# Nanobody design review: a DUF1273 family protein

The target is a DUF1273 family protein from Actinomycetes, possibly a single domain of it. Its binding site is mostly helical, with adjoining loops, and mixes hydrophobic patches with charged side chains.

Target sequence: MTTLAVTGYMDLTDDTVPVVRAELDALLAPYASDGLVGLSCIAKGVDSLFAQAVLEAGGRLVVVVPSRDYRKRKVTPDHAAVFDRLTAAASEVLVMPHETATREAYEAANGELLRRADRAGLPVDAVWPEGAARRG

Starting binder, a 120-residue nanobody: QVQLVESGGGLVQAGGSLRLSCAASGFTKRIIDSNWFRRAPGKEREFVAAIFLRNGNTFYTDSVQGRFTISRDHAKNTVSLQMNSLRPEDTAVYYCAALEDGGPDFELYWGQGTRVTVSA

Co-folded model of the target and the binder:
Amino acid sequence: MTTLAVTGYMDLTDDTVPVVRAELDALLAPYASDGLVGLSCIAKGVDSLFAQAVLEAGGRLVVVVPSRDYRKRKVTPDHAAVFDRLTAAASEVLVMPHETATREAYEAANGELLRRADRAGLPVDAVWPEGAARRG
Amino acid sequence: QVQLVESGGGLVQAGGSLRLSCAASGFTKRIIDSNWFRRAPGKEREFVAAIFLRNGNTFYTDSVQGRFTISRDHAKNTVSLQMNSLRPEDTAVYYCAALEDGGPDFELYWGQGTRVTVSA
């Protein structure tokens, strides 16, 4: 059983989504037959793309929600359908013990992802601007 | 072009059943998940059920668990929602939504909806 998470920011466009998805599928494939678990907060962007890829590979999804009011206060209308669908498909939903989505709540959620994951990070250097991914 | 067409909505008494269908056409790639959402008067659109077509797994919102069944007819390229033990709270416009293989992660393709009214 291998637990993976995506951390960090990745700017996705219509042109980059298929490339990032292909890289995620390649990264997940070695783990798919041996108990793949993916951790995500289901933020718009790569977090959601990762969550979908994990489920399609036959893995289990664990969603980490930073606060009790997160769905109501922080999930925008244009992301709500994706958030709700992926959360319903999750095998576990962890609601962090914060009432509101403050910086501390977000940091605690990210810490939980890092604590649980065997591997965490951005999928590949080649899917974002070269300078950002290669910073020393 | 890409179309999702819902059918099967109507008026039914509480305790009754309806079967909704969603026919997909115009997709150039395989549909990889199919969903039902609903919008009740004065409320936000809410998730109802999903089927992930690669593995056949199904998921439901708590309020419909055990009463609604999402299923797929691969030969007809349709997805259905069998709705049993209907309650007045199930009154809504029901929308079919689908994700295409390789499509944008943030956007589902949506049908126009079919209205379901459950009378007391």

All structures and outcomes here are computed predictions, with no binding measurements behind them. Numbering runs sequentially along each chain and follows no antibody scheme.

In the starting model, binder Asp33 (CDR1) forms a salt bridge with target Arg85. Binder Arg54 (CDR2) forms another with target Glu56, while lying near the like-charged target Arg21. Binder Phe52 and Phe59 (CDR2) and Phe106 (CDR3) rest against target Leu55, Ala89 and Ser48, respectively, and the framework covers target Ala81, Arg85 and Ala88. Each candidate is built on, and compared with, the best design so far, called the parent.

## 1. N35E+F52I+L99Y+F106Y

N35E+F52I+L99Y+F106Y is a far poorer predicted binder than the starting design. In the parent, binder Asn35 and Leu99 graze target Arg85, while binder Phe52 and Phe106 meet target Leu55 and Ser48. Glutamate might seem a natural partner for the arginine, but the candidate cannot be placed reliably, so contacts do not reveal which substitution is responsible.

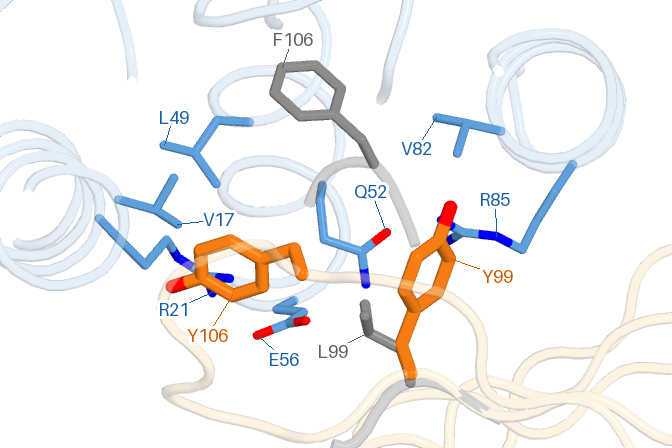
F106Y and L99Y overlaid on the parent's pose near target Leu49, Gln52 and Arg85, with old side chains gray, new ones orange and target residues blue. Each close-up shows one of several predicted models, with close polar atoms joined by dashes; the text follows the consensus of the predictions, so the two can differ.

## 2. D33G+F52P+D105Q+F106Y

Predicted affinity decreases sharply with D33G+F52P+D105Q+F106Y. Glycine removes the binder carboxylate that pairs with target Arg85, and proline replaces the ring on target Leu55 while constraining the CDR2 backbone. Either could be costly, but no dependable pose emerges, and the CDR3 changes near target Gly45 and Ser48 may also contribute.

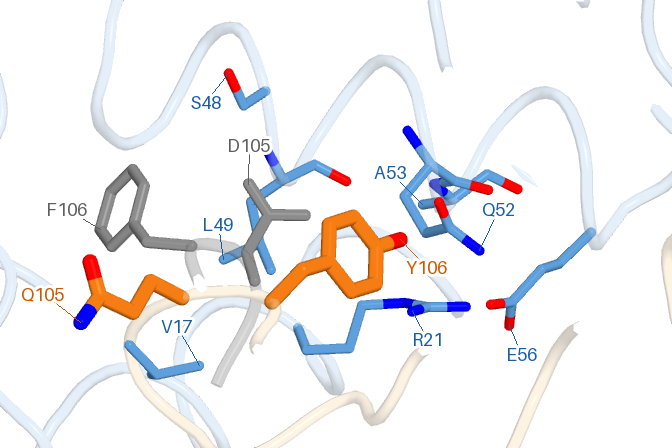
F106Y and D105Q overlaid on the parent's pose near target Ser48, Leu49 and Gln52.

## 3. D33L+D105L

D33L+D105L ranks far lower, leaving the starting design as the parent. Binder Asp105 only brushes target Gly45, whereas binder Asp33 makes a salt bridge to target Arg85 that leucine cannot. Losing that bridge is the likelier cause, although the candidate's binding mode is uncertain.

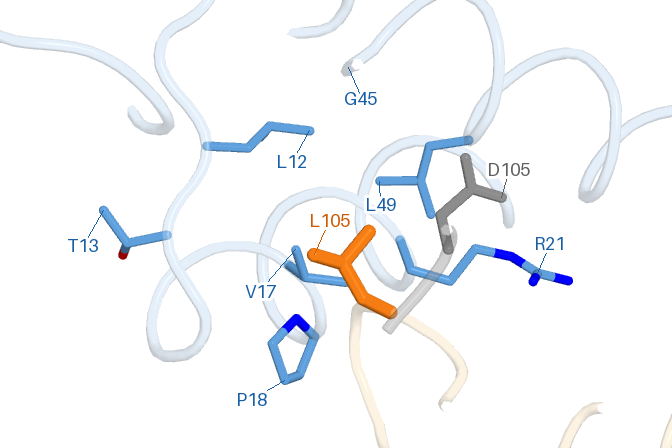
D105L overlaid on the parent's pose near target Val17, Gly45 and Leu49.

## 4. F52L+G103T

F52L+G103T is a far better predicted binder and becomes the parent. Binder Leu52 sits against target Leu55 as phenylalanine does, and binder Thr103, like the glycine it replaces, only skims target Val17. These contacts neither explain the gain nor single out a substitution.

In the new parent, however, binder Asp33 also hydrogen-bonds to target Gln52, and binder Phe106 reaches target Leu49, Gln52 and Val82 as well as Ser48. A smaller side chain in CDR2 or a less flexible CDR3 may let the whole nanobody seat more closely.

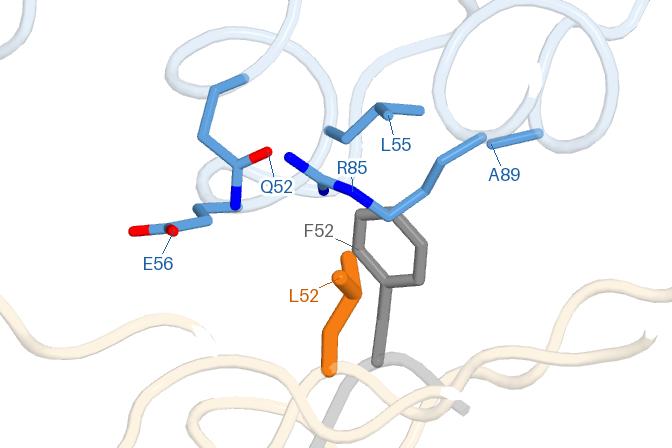
F52L with target Gln52, Leu55 and Glu56.

## 5. D33N+P104L

With D33N+P104L, predicted affinity decreases greatly. Asparagine could in principle keep the hydrogen bond to target Gln52, but it lacks the charge to pair with target Arg85. Leucine replaces the rigid CDR3 proline lying on target Thr13 and Asp14. No reliable complex is found, and the two effects cannot be separated.

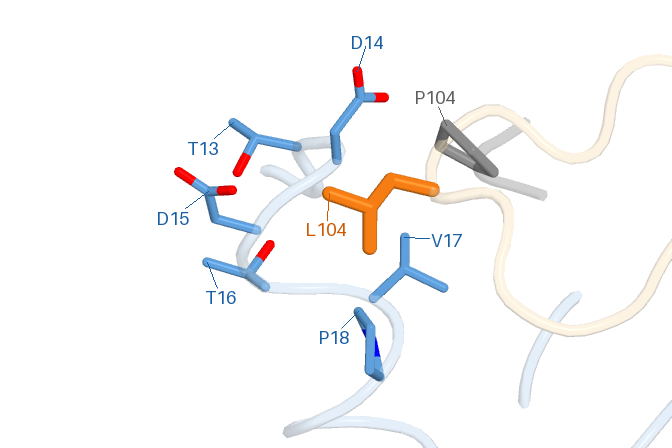
P104L overlaid on the parent's pose near target Thr13, Asp14 and Val17.

## 6. A50K+P104S

The A50K+P104S candidate ranks much lower than the parent. Binder Ala50 in CDR2 lies against target Arg85, so lysine there could bring both crowding and repulsion. Serine also gives up the proline ring that meets target Thr13 and Asp14. Both explanations rest on the parent, since the candidate's placement is unresolved.

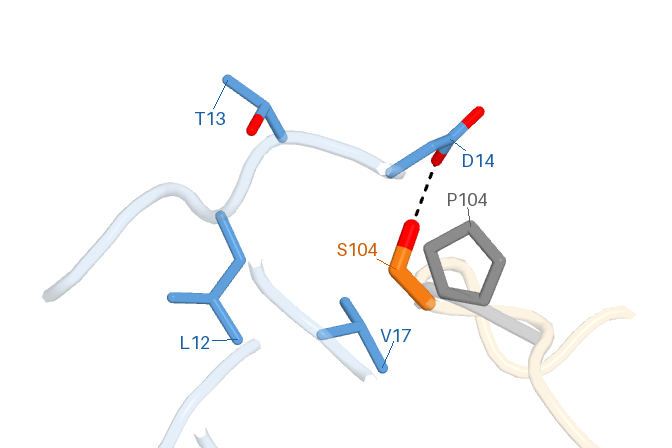
P104S with target Leu12, Thr13, Asp14 and Val17.

## 7. L52R+L108Q

L52R+L108Q makes a much poorer predicted binder. Binder Leu108 has only marginal contact with target Ala81, while binder Leu52 forms a hydrophobic pair with target Leu55. A long, charged arginine plausibly disrupts that pair, though there is no trustworthy pose to confirm it.

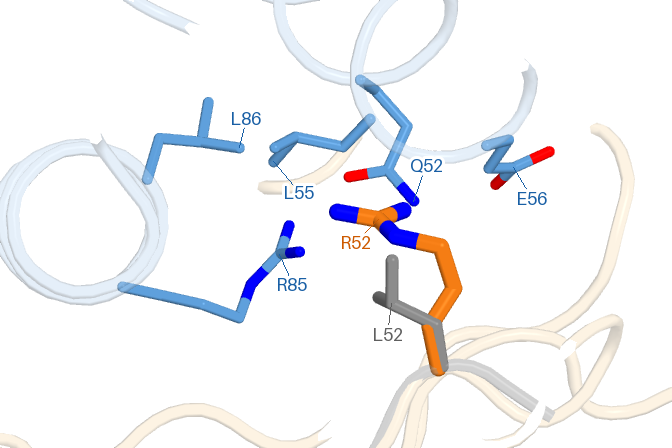
L52R overlaid on the parent's pose near target Leu55, Glu56 and Arg85.

## 8. A50F+L52I+F59L+F106Y

A large decrease in predicted affinity follows A50F+L52I+F59L+F106Y. All four binder positions are packing sites in the parent, facing target Arg85, Leu55, Ala89 and the patch around Leu49, respectively. The replacements remain largely hydrophobic, yet the candidate finds no convincing pose, which suggests that size and shape matter at one or more of them.

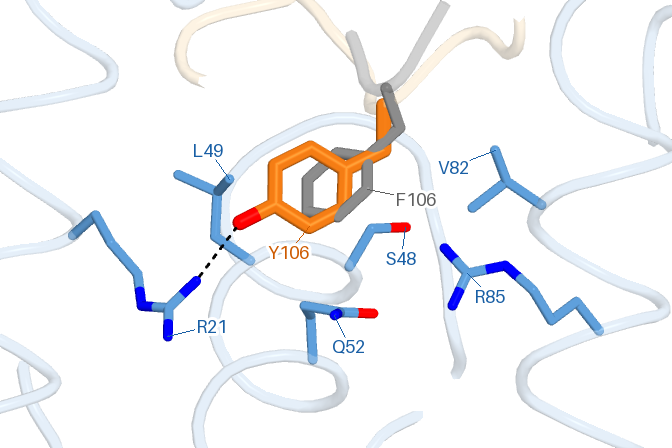
F106Y with target Ser48, Leu49, Gln52 and Val82.

## 9. D33Q+R54K+G102W+P104K

D33Q+R54K+G102W+P104K ranks far lower, so the parent still carries only F52L+G103T. The substitutions alter the binder's salt-bridge partners for target Arg85 and Glu56, and put bulk and positive charge into CDR3 near target Thr13, Asp14 and Val17. Without a credible pose, the loss cannot be traced to any one of them.

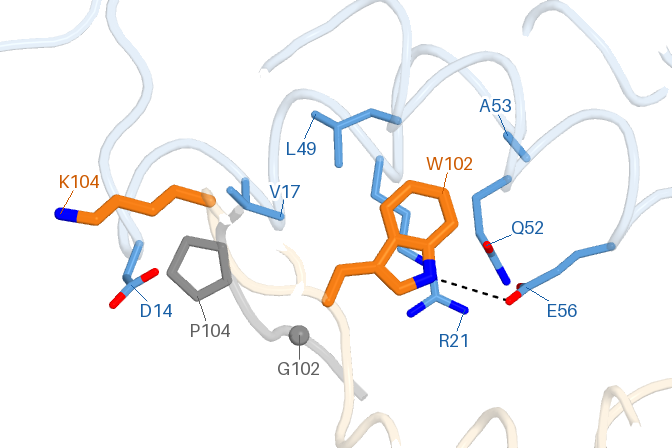
P104K and G102W with target Asp14, Val17 and Arg21.

## 10. N57R

Predicted affinity increases with N57R, which is carried forward. Binder Asn57 in CDR2 has no consistent partner, but arginine hydrogen-bonds to the backbone of target Leu55 and Gly59 and lies against target Gly58. Its length and hydrogen-bond donors probably suit the carbonyls exposed where the target helix gives way to a loop. As the only substitution, it earns the credit.

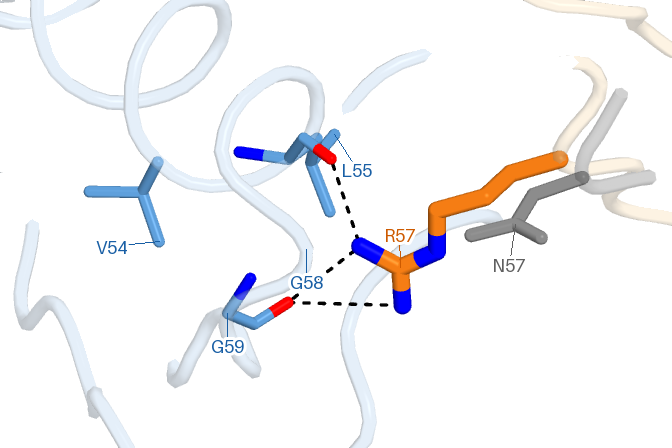
N57R with target Val54, Leu55, Gly58 and Gly59.

## 11. D105N

D105N leaves predicted affinity essentially unchanged and is not kept. Binder Asp105 grazes target Val82, and asparagine adds only a faint contact with target Gly45. The negative charge at this CDR3 position appears dispensable, which supports the suspicion that D33L drives the loss in candidate 3.

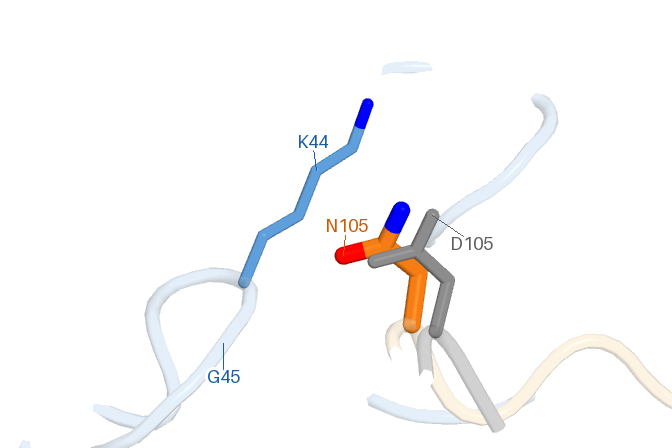
D105N with target Lys44 and Gly45.

## 12. G102L

G102L ranks about level with the parent, which stays in place. Binder Gly102 hardly reaches target Val17, whereas leucine settles against target Val17 and Pro18. There is evidently room for a hydrophobic side chain, but the added contact alone brings no clear predicted benefit.

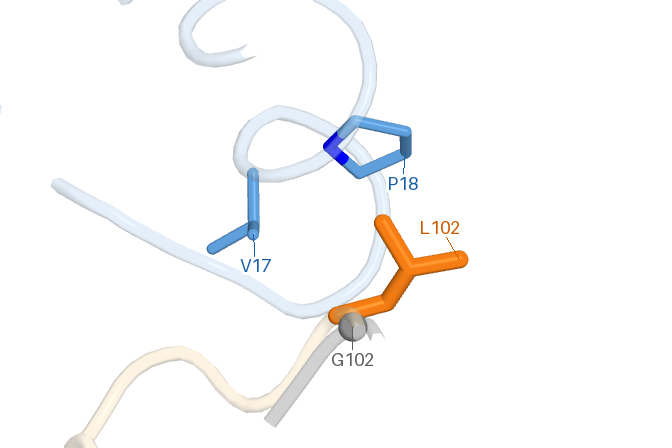
G102L with target Val17 and Pro18.

## 13. D33E+N35D+R54K+R57K

D33E+N35D+R54K+R57K is a poorer predicted binder. In CDR1, Glu33 keeps the links to target Gln52 and Arg85, and binder Asp35 adds a salt bridge to the same arginine. In CDR2, however, Lys54 loses the bridge to target Glu56, and binder Lys57 makes none of arginine's backbone hydrogen bonds. Binder Pro104 also comes away from target Thr13.

The CDR2 losses probably outweigh any CDR1 gain. Lysine preserves arginine's charge but lacks its reach and its broad hydrogen-bonding group.

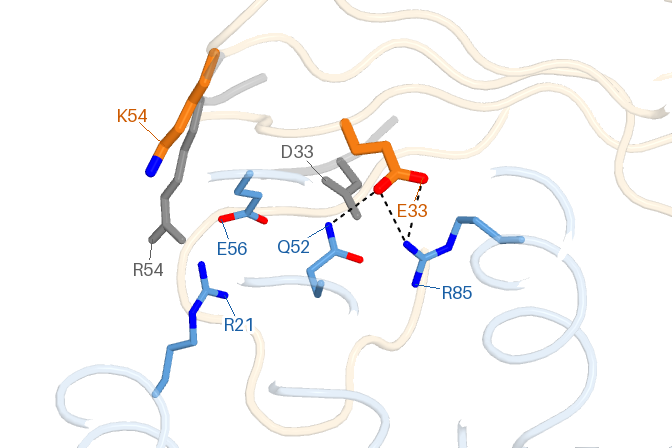
D33E and R54K with target Arg21, Gln52, Glu56 and Arg85.

## 14. E100N+D101T+G102L+P104V

E100N+D101T+G102L+P104V ranks higher and becomes the parent. Where binder Pro104 rests on target Thr13, valine contacts target Leu12, Thr13, Asp14 and Val17. It also makes a backbone hydrogen bond to target Asp14, possibly because replacing proline frees an amide NH.

Binder Thr101 gains contact with target Gln52, and binder Leu102 lies on target Arg21, while binder position 100 has no stable partner before or after. Elsewhere, binder Asp33 and Asn35 engage target Arg85 more closely, and binder Arg54 adds a salt bridge to target Asp25. Since G102L alone is neutral, the gain likely needs at least one of the other substitutions, but none is isolated.

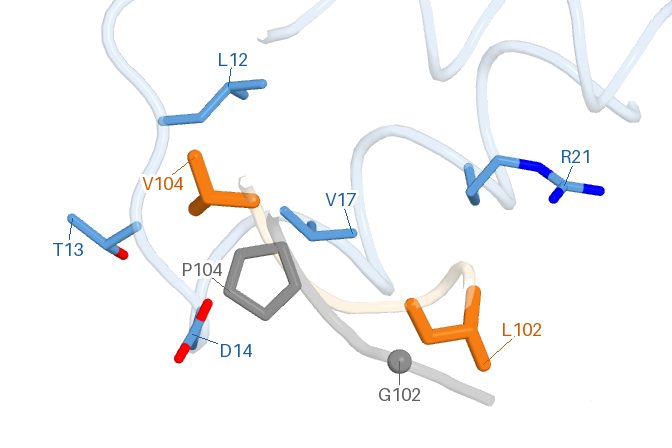
P104V and G102L with target Leu12, Thr13, Asp14, Val17 and Arg21.

## 15. N55Q+F59Y+L102R+F106W

Predicted affinity decreases with N55Q+F59Y+L102R+F106W. Target Leu55 loses both its backbone hydrogen bond from binder position 55 and its contact with binder position 59. Binder Arg102 gives up leucine's contact with target Arg21, perhaps through repulsion, while binder Trp106 covers the same patch as phenylalanine.

Binder Ile32 gains contact with target Gln52, but binder Asp33 loses its hydrogen bond there, and binder Arg54 its bridge to target Asp25. The cost appears spread across the interface.

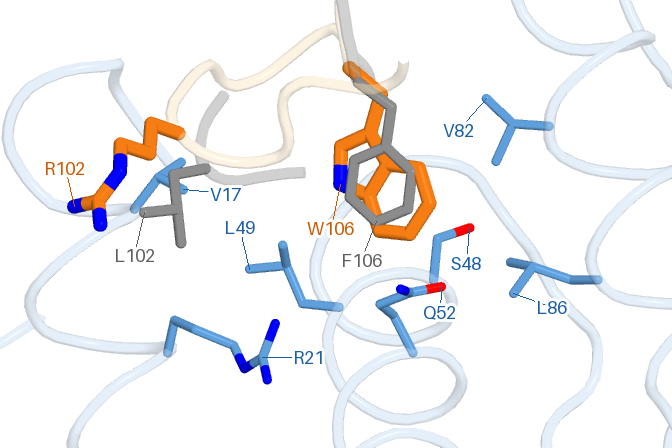
F106W and L102R with target Val17, Arg21, Leu49 and Val82.

## 16. L52N

L52N is a far poorer predicted binder, and the parent is retained. Binder Leu52 fits against target Leu55 and Glu56, whereas asparagine only brushes target Gln52 and Glu56. Although binder Ala50 gains contact with target Arg85, binder Asn35 loses its hydrogen bond to that residue, and binder Arg54 loses its bridge to target Asp25 and its packing on target Glu56. Asparagine is close to leucine in size but polar, so hydrophobic contact here probably steadies the surrounding polar network.

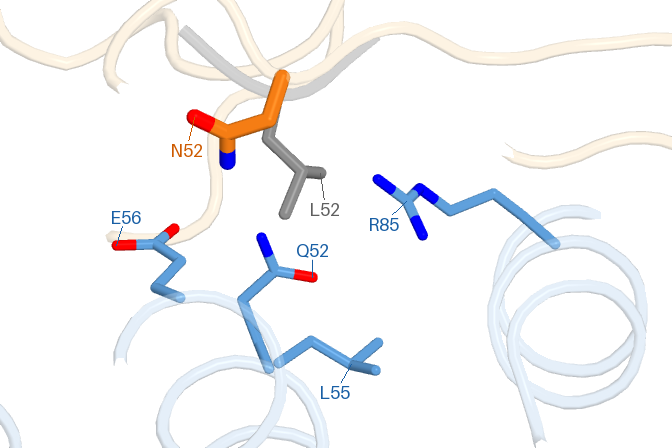
L52N with target Gln52, Leu55, Glu56 and Arg85.

## The best design

Candidate 14 is the best overall and a far better predicted binder than the start. It carries F52L+N57R+E100N+D101T+G102L+G103T+P104V, and its interface is modelled with confidence.

Final sequence: QVQLVESGGGLVQAGGSLRLSCAASGFTKRIIDSNWFRRAPGKEREFVAAILLRNGRTFYTDSVQGRFTISRDHAKNTVSLQMNSLRPEDTAVYYCAALNTLTVDFELYWGQGTRVTVSA

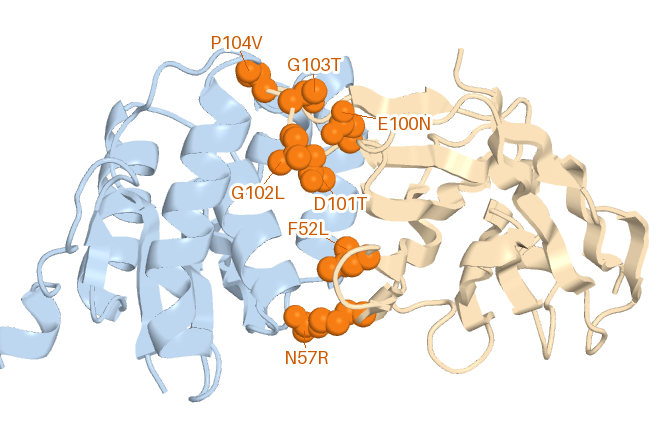
The final complex, with the target pale blue, the binder pale orange and side chains that differ from the start as orange spheres.

## What this target wants from a binder

The predictions favor hydrophobic contact on target Leu55, surrounded by polar links. The clearest evidence is for binder Leu52 over asparagine, and for binder Arg57 reaching the target backbone. Alongside them, binder Phe59 covers target Leu55 and Ala89, binder Asn55 hydrogen-bonds to the nearby backbone, and binder Arg54 pairs with target Asp25 and Glu56.

Opposite target Arg85, the favored arrangement is an acidic side chain at binder position 33, supported by binder Asn35 and a small residue at position 50. Framework Phe37, Phe47 and Trp110 cover the same target helix. In CDR3, the predictions favor Phe106 on the patch around target Leu49 and Val82, together with the uncharged binder stretch from Asn100 to Val104.

The predictions argue most directly against making binder position 52 polar. Candidates also rank lower when they remove the charge at binder position 33, enlarge Ala50, replace Phe106 or swap the CDR2 arginines for lysines, though each of these changes comes with others and its individual cost is uncertain.